# Fitting a helical minibinder to the loops of an aldolase

A loop-rich protein surface poses a mixed chemical problem. Its nonpolar side chains offer surface to bury, but between them lie charges, hydroxyls and backbone groups that need new partners when water is displaced. The target here, 2-dehydro-3-deoxyphosphogluconate aldolase from Eubacteriales, presents such a surface, bordered by helices, to a 70-residue minibinder. Every structure and outcome below is a prediction model's view of the interface, not a laboratory measurement.

Target sequence: MQNLSRQETAELILREGLIAIFRHVAEEQLFRTTEVFLQSGITVAEVTLNTSGALELLGKMTQKFGGEMLVGAGTVTTAEGVRQAVEAGARFIVSPTMVPEVIKACQELGVVAVPGALTPTEISQACNLGAEIIKVFPANSLGPSYFKEIRGPLTDVNLAAVGGITLENGGAFLVAGAKVLGVGSSLVSQRLIQQGDWEQLGLLAKQFKALVSGGR

Starting binder: MSRSEELYEEFEERMRELARLYRRVYDRNGGGGSPEDEEELLRLYRRAIRAYQEYDEEVEREERRRRRRR

Co-folded model of the target and the binder:
Amino acid sequence: MQNLSRQETAELILREGLIAIFRHVAEEQLFRTTEVFLQSGITVAEVTLNTSGALELLGKMTQKFGGEMLVGAGTVTTAEGVRQAVEAGARFIVSPTMVPEVIKACQELGVVAVPGALTPTEISQACNLGAEIIKVFPANSLGPSYFKEIRGPLTDVNLAAVGGITLENGGAFLVAGAKVLGVGSSLVSQRLIQQGDWEQLGLLAKQFKALVSGGR
Amino acid sequence: MSRSEELYEEFEERMRELARLYRRVYDRNGGGGSPEDEEELLRLYRRAIRAYQEYDEEVEREERRRRRRR
Repeated sequence: MQNLSRQETAELILREGLIAIFRHVAEEQLFRTTEVFLQSGITVAEVTLNTSGALELLGKMTQKFGGEMLVGAGTVTTAEGVRQAVEAGARFIVSPTMVPEVIKACQELGVVAVPGALTPTEISQACNLGAEIIKVFPANSLGPSYFKEIRGPLTDVNLAAVGGITLENGGAFLVAGAKVLGVGSSLVSQRLIQQGDWEQLGLLAKQFKALVSGGR
Repeated sequence: MSRSEELYEEFEERMRELARLYRRVYDRNGGGGSPEDEEELLRLYRRAIRAYQEYDEEVEREERRRRRRR
């Protein structure tokens, strides 16, 4: 996973169709959860930089799992944040909004940018700067119809639906044209992790994997 | 109501405002708005995202406090 080109990294994300989002997770739980996710076929994950100790966690995660899991950094808002995350081993960078200097830093460092953007104009601008995948957040509040509307004028754009995605609604976003689901608490379940219910976490992960693999 | 719950409600309120403006702009014109309408949509959206970021940061602070008490 660590030796992929930027283009190969983007293609892997699009092929897998799922990004597991680790936010507010302690180190011990992160590693055990990652093992369960790998065993369940989930191979793309991000660690949000506003998580306590995020850069250290990112470095340890890439050292331990970077051969099997594509690891990125989320909630990145500055070019310096990009450099720090890439130094720690991140292969893709997710920003909450469209920030041109973040996209440019990703190009300079050879990693994938997944910028947040709302309007067709903003999405087009991000693509012109070199972004191959555009995050639309919060997806559930906007609804699947928003994705259909964007896809009308922008048929070639790869959209990631992030925010409020569940097993129940994820299919509707895929049908509406999302290429990737970014899933946080519905997949990275604090309840199951804190209870140590690794069997149920694995079953949940397999359900999300089947969702993004089914009908593709 | 906890501080993070208050912040999440503010985020939700910002998103409801955005959704109402979106419907006015695109339902009225059959799927297209003026550049001025797009600028207003983006401004509201950025406010909503900032509200979410404040919520997310407060959740992290609350989680750290809970872990220390355990």

Binder helix 2 supplies most of the modelled interface, running from target T119 and E122, past F137, to R23, H24 and the N50–S52 loop. Helix 1 lies against target L118, P138, S141, Y146 and E149. Substitutions always refer to the binder, and each variant is compared with the working design, the best found up to that point.

## 1. L18D

Introduce L18D and what you get is no appreciable shift in predicted binding. The helix 1 leucine rests against target L118, whereas aspartate finds no lasting partner. Binder Y22 also loses its hydrogen bond to target E149, while binder F11 gains contact with target F137. The leucine's contact appears dispensable here, or its loss is offset. The starting binder remains the working design.

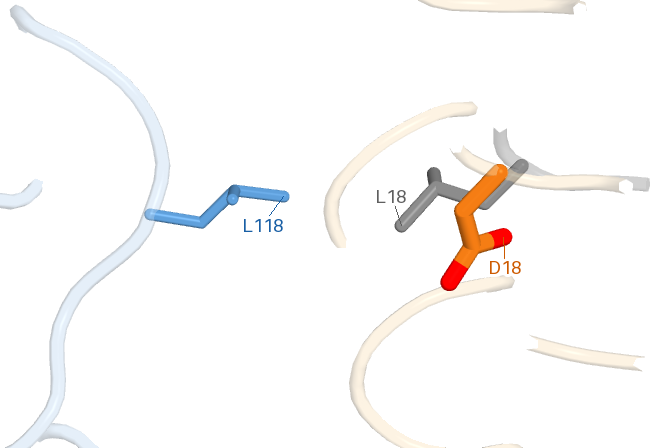
L18D beside target L118, with the old side chain in gray, the new one in orange and target residues in blue. Throughout, dashed lines are the polar contacts of just the one model drawn; some don't hold up in repeat predictions, and the text doesn't count them.

## 2. E38D + I49V + E60D

Should E38D + I49V + E60D be made, recognition of the target is predicted to deteriorate. Each substitution removes a carbon from a helix 2 side chain. Beforehand, E38 hydrogen-bonds to target T119 and T121, I49 lies on target T97 and F137, and E60 engages target H24, T51 and S52. The variant cannot be placed reliably on the target. Lost reach is a plausible cause, but no single substitution can be blamed, and none is kept.

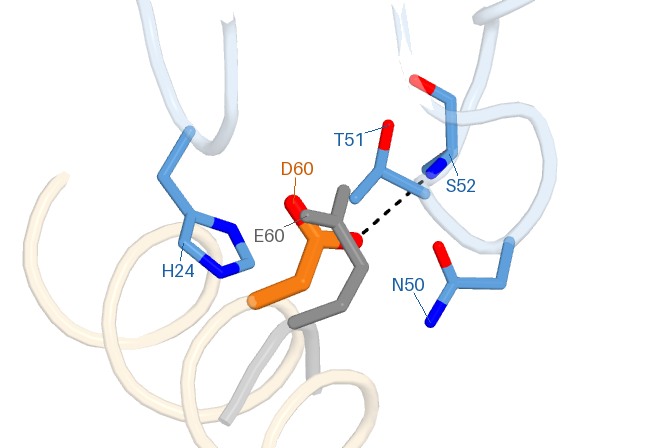
E60D with target H24, N50, T51 and S52.

## 3. E63L

It is E63L that is being evaluated, and the result is a far tighter predicted binder than the working design. Late in helix 2, the glutamate only grazes target H24, whereas leucine settles against it. A histidine ring has flat faces as well as polar edges, and a hydrocarbon probably covers it at less cost than a carboxylate that must shed water. The gain comes even though binder E60 loses its hydrogen bonds to target H24 and the S52 backbone. E63L enters the working design.

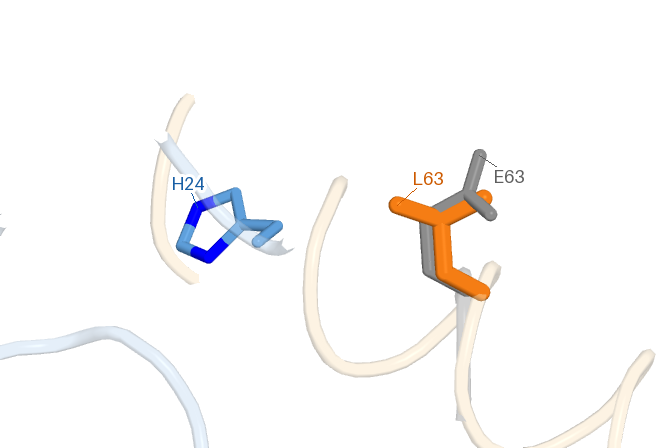
E63L beside target H24.

## 4. E60D

The predicted affinity conferred by E60D roughly equals that of the working design. The glutamate now simply leans on target H24, and aspartate preserves that contact while adding a hydrogen bond. An extra bond need not pay, since it may only replace one with water. Glutamate stays for now.

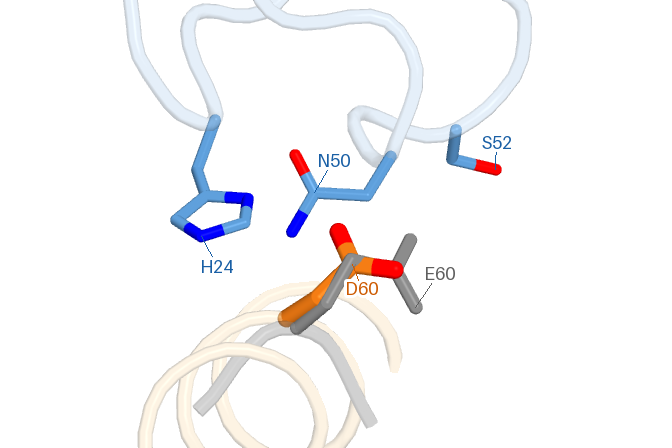
E60D with target H24, N50 and S52.

## 5. D27F + I49V + Q53I

Introduce D27F + I49V + Q53I and what you get is a decline in predicted binding. On helix 1, phenylalanine reaches target E149, where aspartate had no stable contact. On helix 2, I53 sits on target P96, which glutamine only brushed, while V49 keeps target T97 but exchanges F137 for P96. Losing the aromatic partner may be costly, as may placing a nonpolar ring beside a carboxylate, but these effects cannot be separated. The set is discarded.

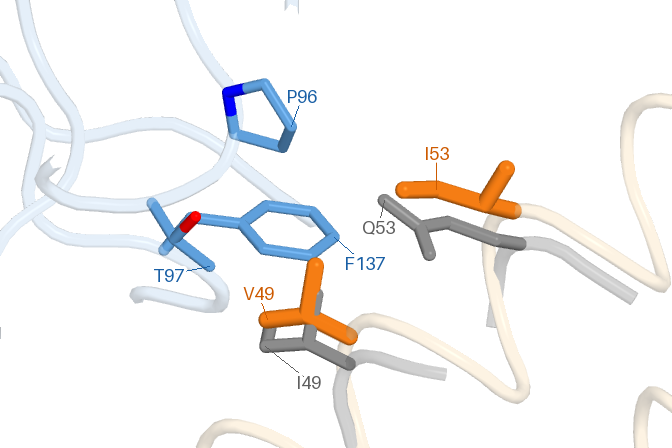
I49V + Q53I with target P96, T97 and F137.

## 6. D56R

Should D56R be made, recognition is expected to deteriorate sharply. This helix 2 aspartate forms a salt bridge with target R23 and hydrogen-bonds to target H24 and N50. With arginine, no dependable bound arrangement emerges. The likely reason is that a compact anion suits this polar cluster, whereas a long cation crowds it and repels the target's arginine. D56 stays.

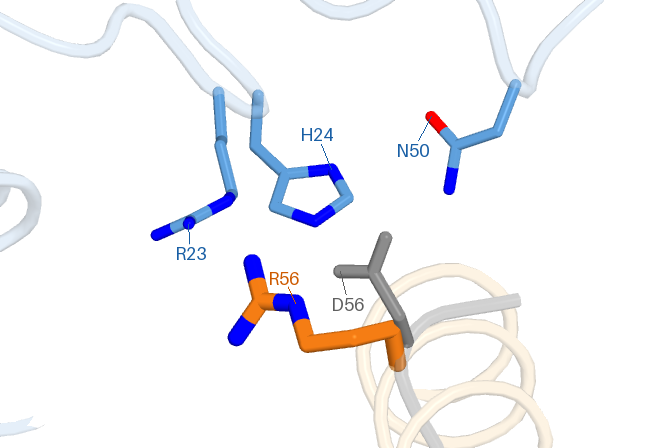
D56R with target R23, H24 and N50.

## 7. E38I + D56M + L63I

It is E38I + D56M + L63I that is being evaluated, and the result is a far looser predicted binder. The first two replace the carboxylates serving target T119 and T121 and target R23, H24 and N50. The third reshapes the side chain covering target H24. The model offers no trustworthy placement. Loss of the charge at binder position 56 would fit the D56R result, although the other substitutions may contribute. None is retained.

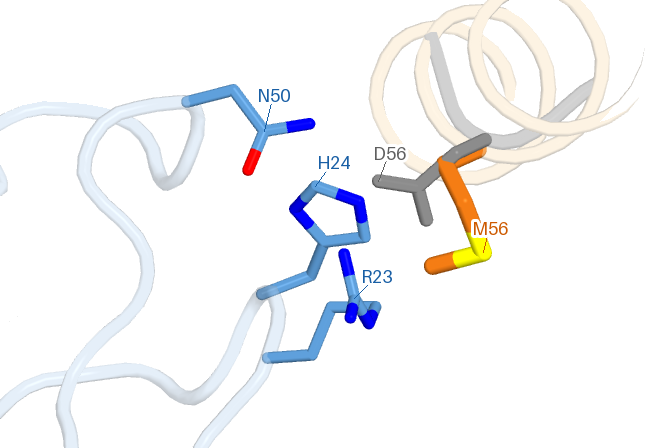
D56M with target R23, H24 and N50, the variant superimposed on the earlier design's pose.

## 8. L42I

The modelled affinity conferred by L42I trails that of the working design. The helix 2 leucine touches target L118, T119 and E122, and isoleucine loses L118. Binder M15 also parts from target S141 and L142. Since these side chains are isomers, shape is the probable cause: branching nearer the backbone may compromise both the fit and the helix. Leucine is kept.

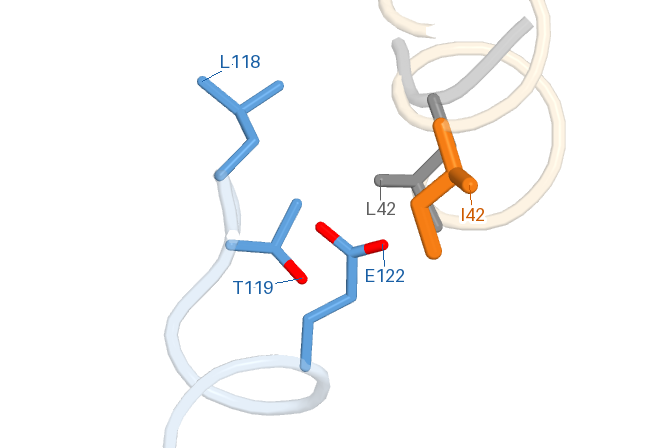
L42I with target L118, T119 and E122.

## 9. Y45I

Introduce Y45I and what you get is a steep decline in predicted binding. Midway along helix 2, tyrosine lies against target L118 and F137 and hydrogen-bonds to the F137 backbone. The isoleucine variant has no well-defined position on the target. Hydrophobicity alone seems insufficient, as isoleucine supplies neither a flat ring nor a polar group for that backbone. The substitution is dropped.

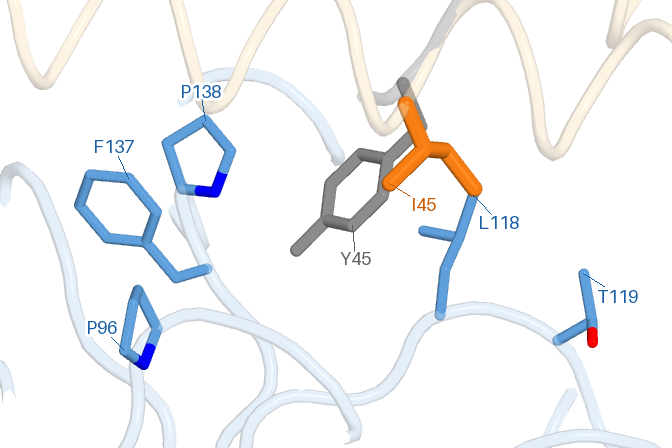
Y45I with target P96, L118, T119, F137 and P138, the variant superimposed on the earlier design's pose.

## 10. E38A + L41I + R64E

Should E38A + L41I + R64E be made, predicted recognition will deteriorate greatly. All lie on helix 2. Alanine gives up the hydrogen bonds to target T119 and T121, and I41, like the leucine before it, only skims target L118. E64 gains a hydrogen bond to target S52, which arginine scarcely reached, but the salt bridge from binder R46 to target E122 disappears. Weakened polar anchoring near T119 is a reasonable, though unisolated, explanation. The working design stands.

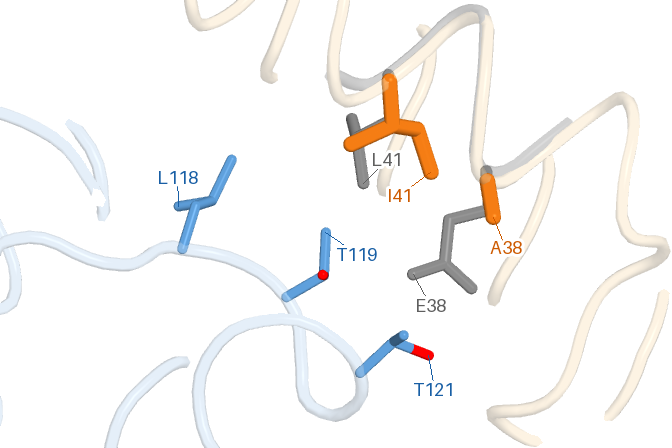
E38A + L41I with target L118, T119 and T121.

## 11. Y45H + Q53I + E60D

It is Y45H + Q53I + E60D that is being evaluated, and the result is a tighter predicted binder. Histidine no longer stacks against target F137, but retains the L118 contact and the hydrogen bond to the F137 backbone. Read alongside Y45I, this suggests that a ring able to hydrogen-bond is what position 45 needs. I53 covers target T75 and P96, where glutamine had little contact. D60 moves from target H24 to T51 and bonds to the S52 backbone.

E60D was neutral alone and Q53I appeared in a losing set, so the credit belongs to the combination. All three are carried forward.

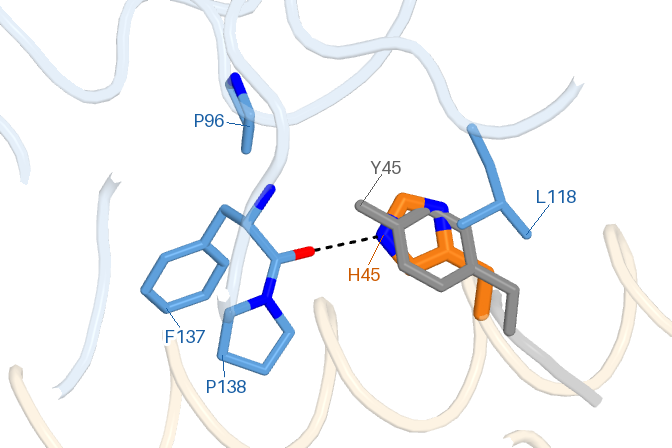
Y45H with target P96, L118, F137 and P138.

## 12. L18V + I49G + D60E

The predicted affinity conferred by L18V + I49G + D60E falls far below that of the working design. Beforehand, L18 meets target L118, I49 spans target P96, T97 and F137, and D60 engages target T51 and S52. Afterwards, the binding geometry is too uncertain to read. Glycine is the chief suspect, because it removes a nonpolar side chain and tends to destabilize helices, while the other positions have each tolerated a change. That remains an inference, and the set is rejected.

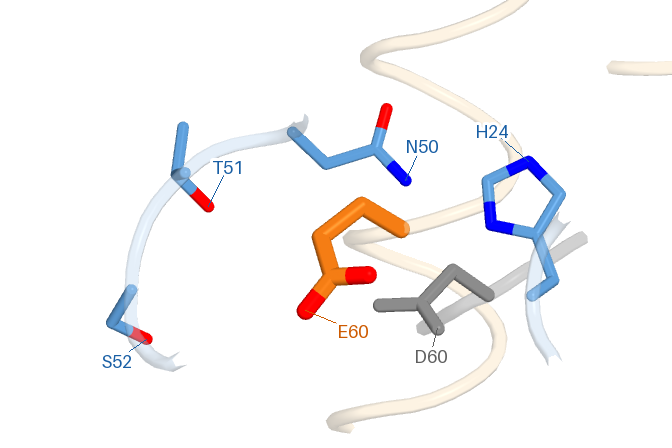
D60E with target H24, N50, T51 and S52.

## 13. Y52F

Introduce Y52F and what you get is essentially unchanged predicted binding. This helix 2 ring keeps its contact with target F137 and also touches target R23, while binder D60 picks up target H24. The tyrosine hydroxyl has no modelled hydrogen bond to the target, which may explain why it is not missed. Tyrosine remains.

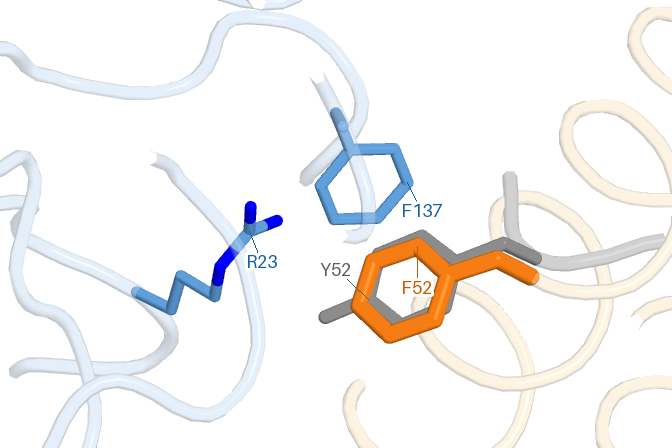
Y52F with target R23 and F137.

## 14. M15A

Should M15A be made, recognition is predicted to improve greatly. The helix 1 methionine presses on target P138, S141 and L142, whereas alanine only grazes the first two. Other contacts form: binder L18 and Y22 reach target L142, and binder L41 meets target L118. Methionine may have acted as a spacer, so that trimming it lets its neighbours seat more closely. M15A joins the working design.

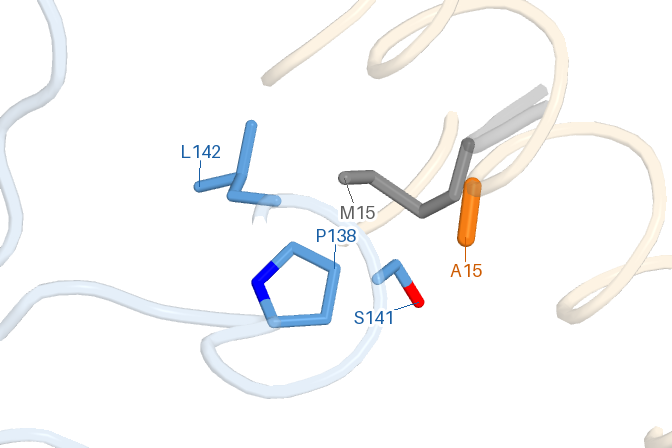
M15A with target P138, S141 and L142.

## 15. Y52F

It is Y52F that is being evaluated, now alongside A15, and the result is predicted to bind about as tightly as the working design. Both rings contact target R23 and F137, and an added backbone hydrogen bond from binder D56 to target H24 brings no evident benefit. The hydroxyl again appears optional, and tyrosine is retained.

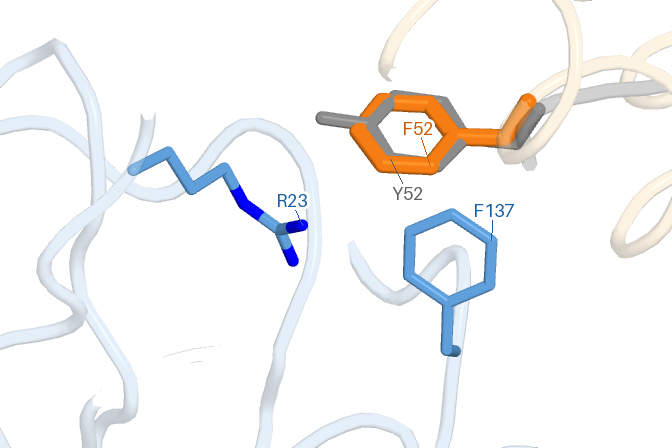
Y52F beside target R23 and F137.

## What the target wants from a binder

The best design is variant 14, carrying M15A + Y45H + Q53I + E60D + E63L. Its interface is modelled with confidence, and its predicted binding is far better than that of the starting binder.

Final binder: MSRSEELYEEFEERARELARLYRRVYDRNGGGGSPEDEEELLRLHRRAIRAYIEYDEEVDRELRRRRRRR

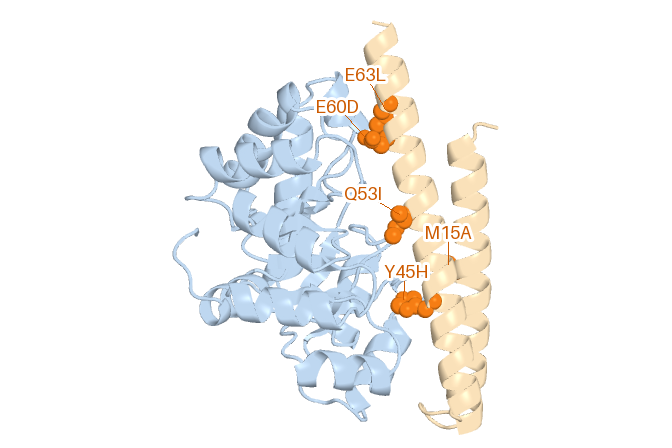
The whole final complex, with the target in pale blue, the binder in pale orange and side chains that differ from the start as orange spheres.

The predictions favor a binder that alternates polar anchors with well-fitted nonpolar surface. Single substitutions give the clearest guidance: aspartate at binder position 56 for target R23, H24 and N50; leucine at 63 over target H24; leucine rather than isoleucine at 42; and a small residue at 15, facing target P138 and S141. Position 45 appears to need a ring that can bond to the target's F137 backbone, with tyrosine or histidine serving.

Evidence from combined substitutions is weaker, but supports keeping binder E38 against target T119 and binder I49 against target P96 and F137. Binder I53 fits over target P96 in the best design, though its own contribution is unknown. Position 52 accepts tyrosine or phenylalanine, and position 60 either acid.

The changes to avoid are a positive charge at 56, a purely aliphatic side chain at 45, added bulk at 15 and, more tentatively, shrinking 38 or 49. New contacts alone are a poor guide, since an added hydrogen bond can leave predicted binding unchanged and a smaller side chain can improve it greatly.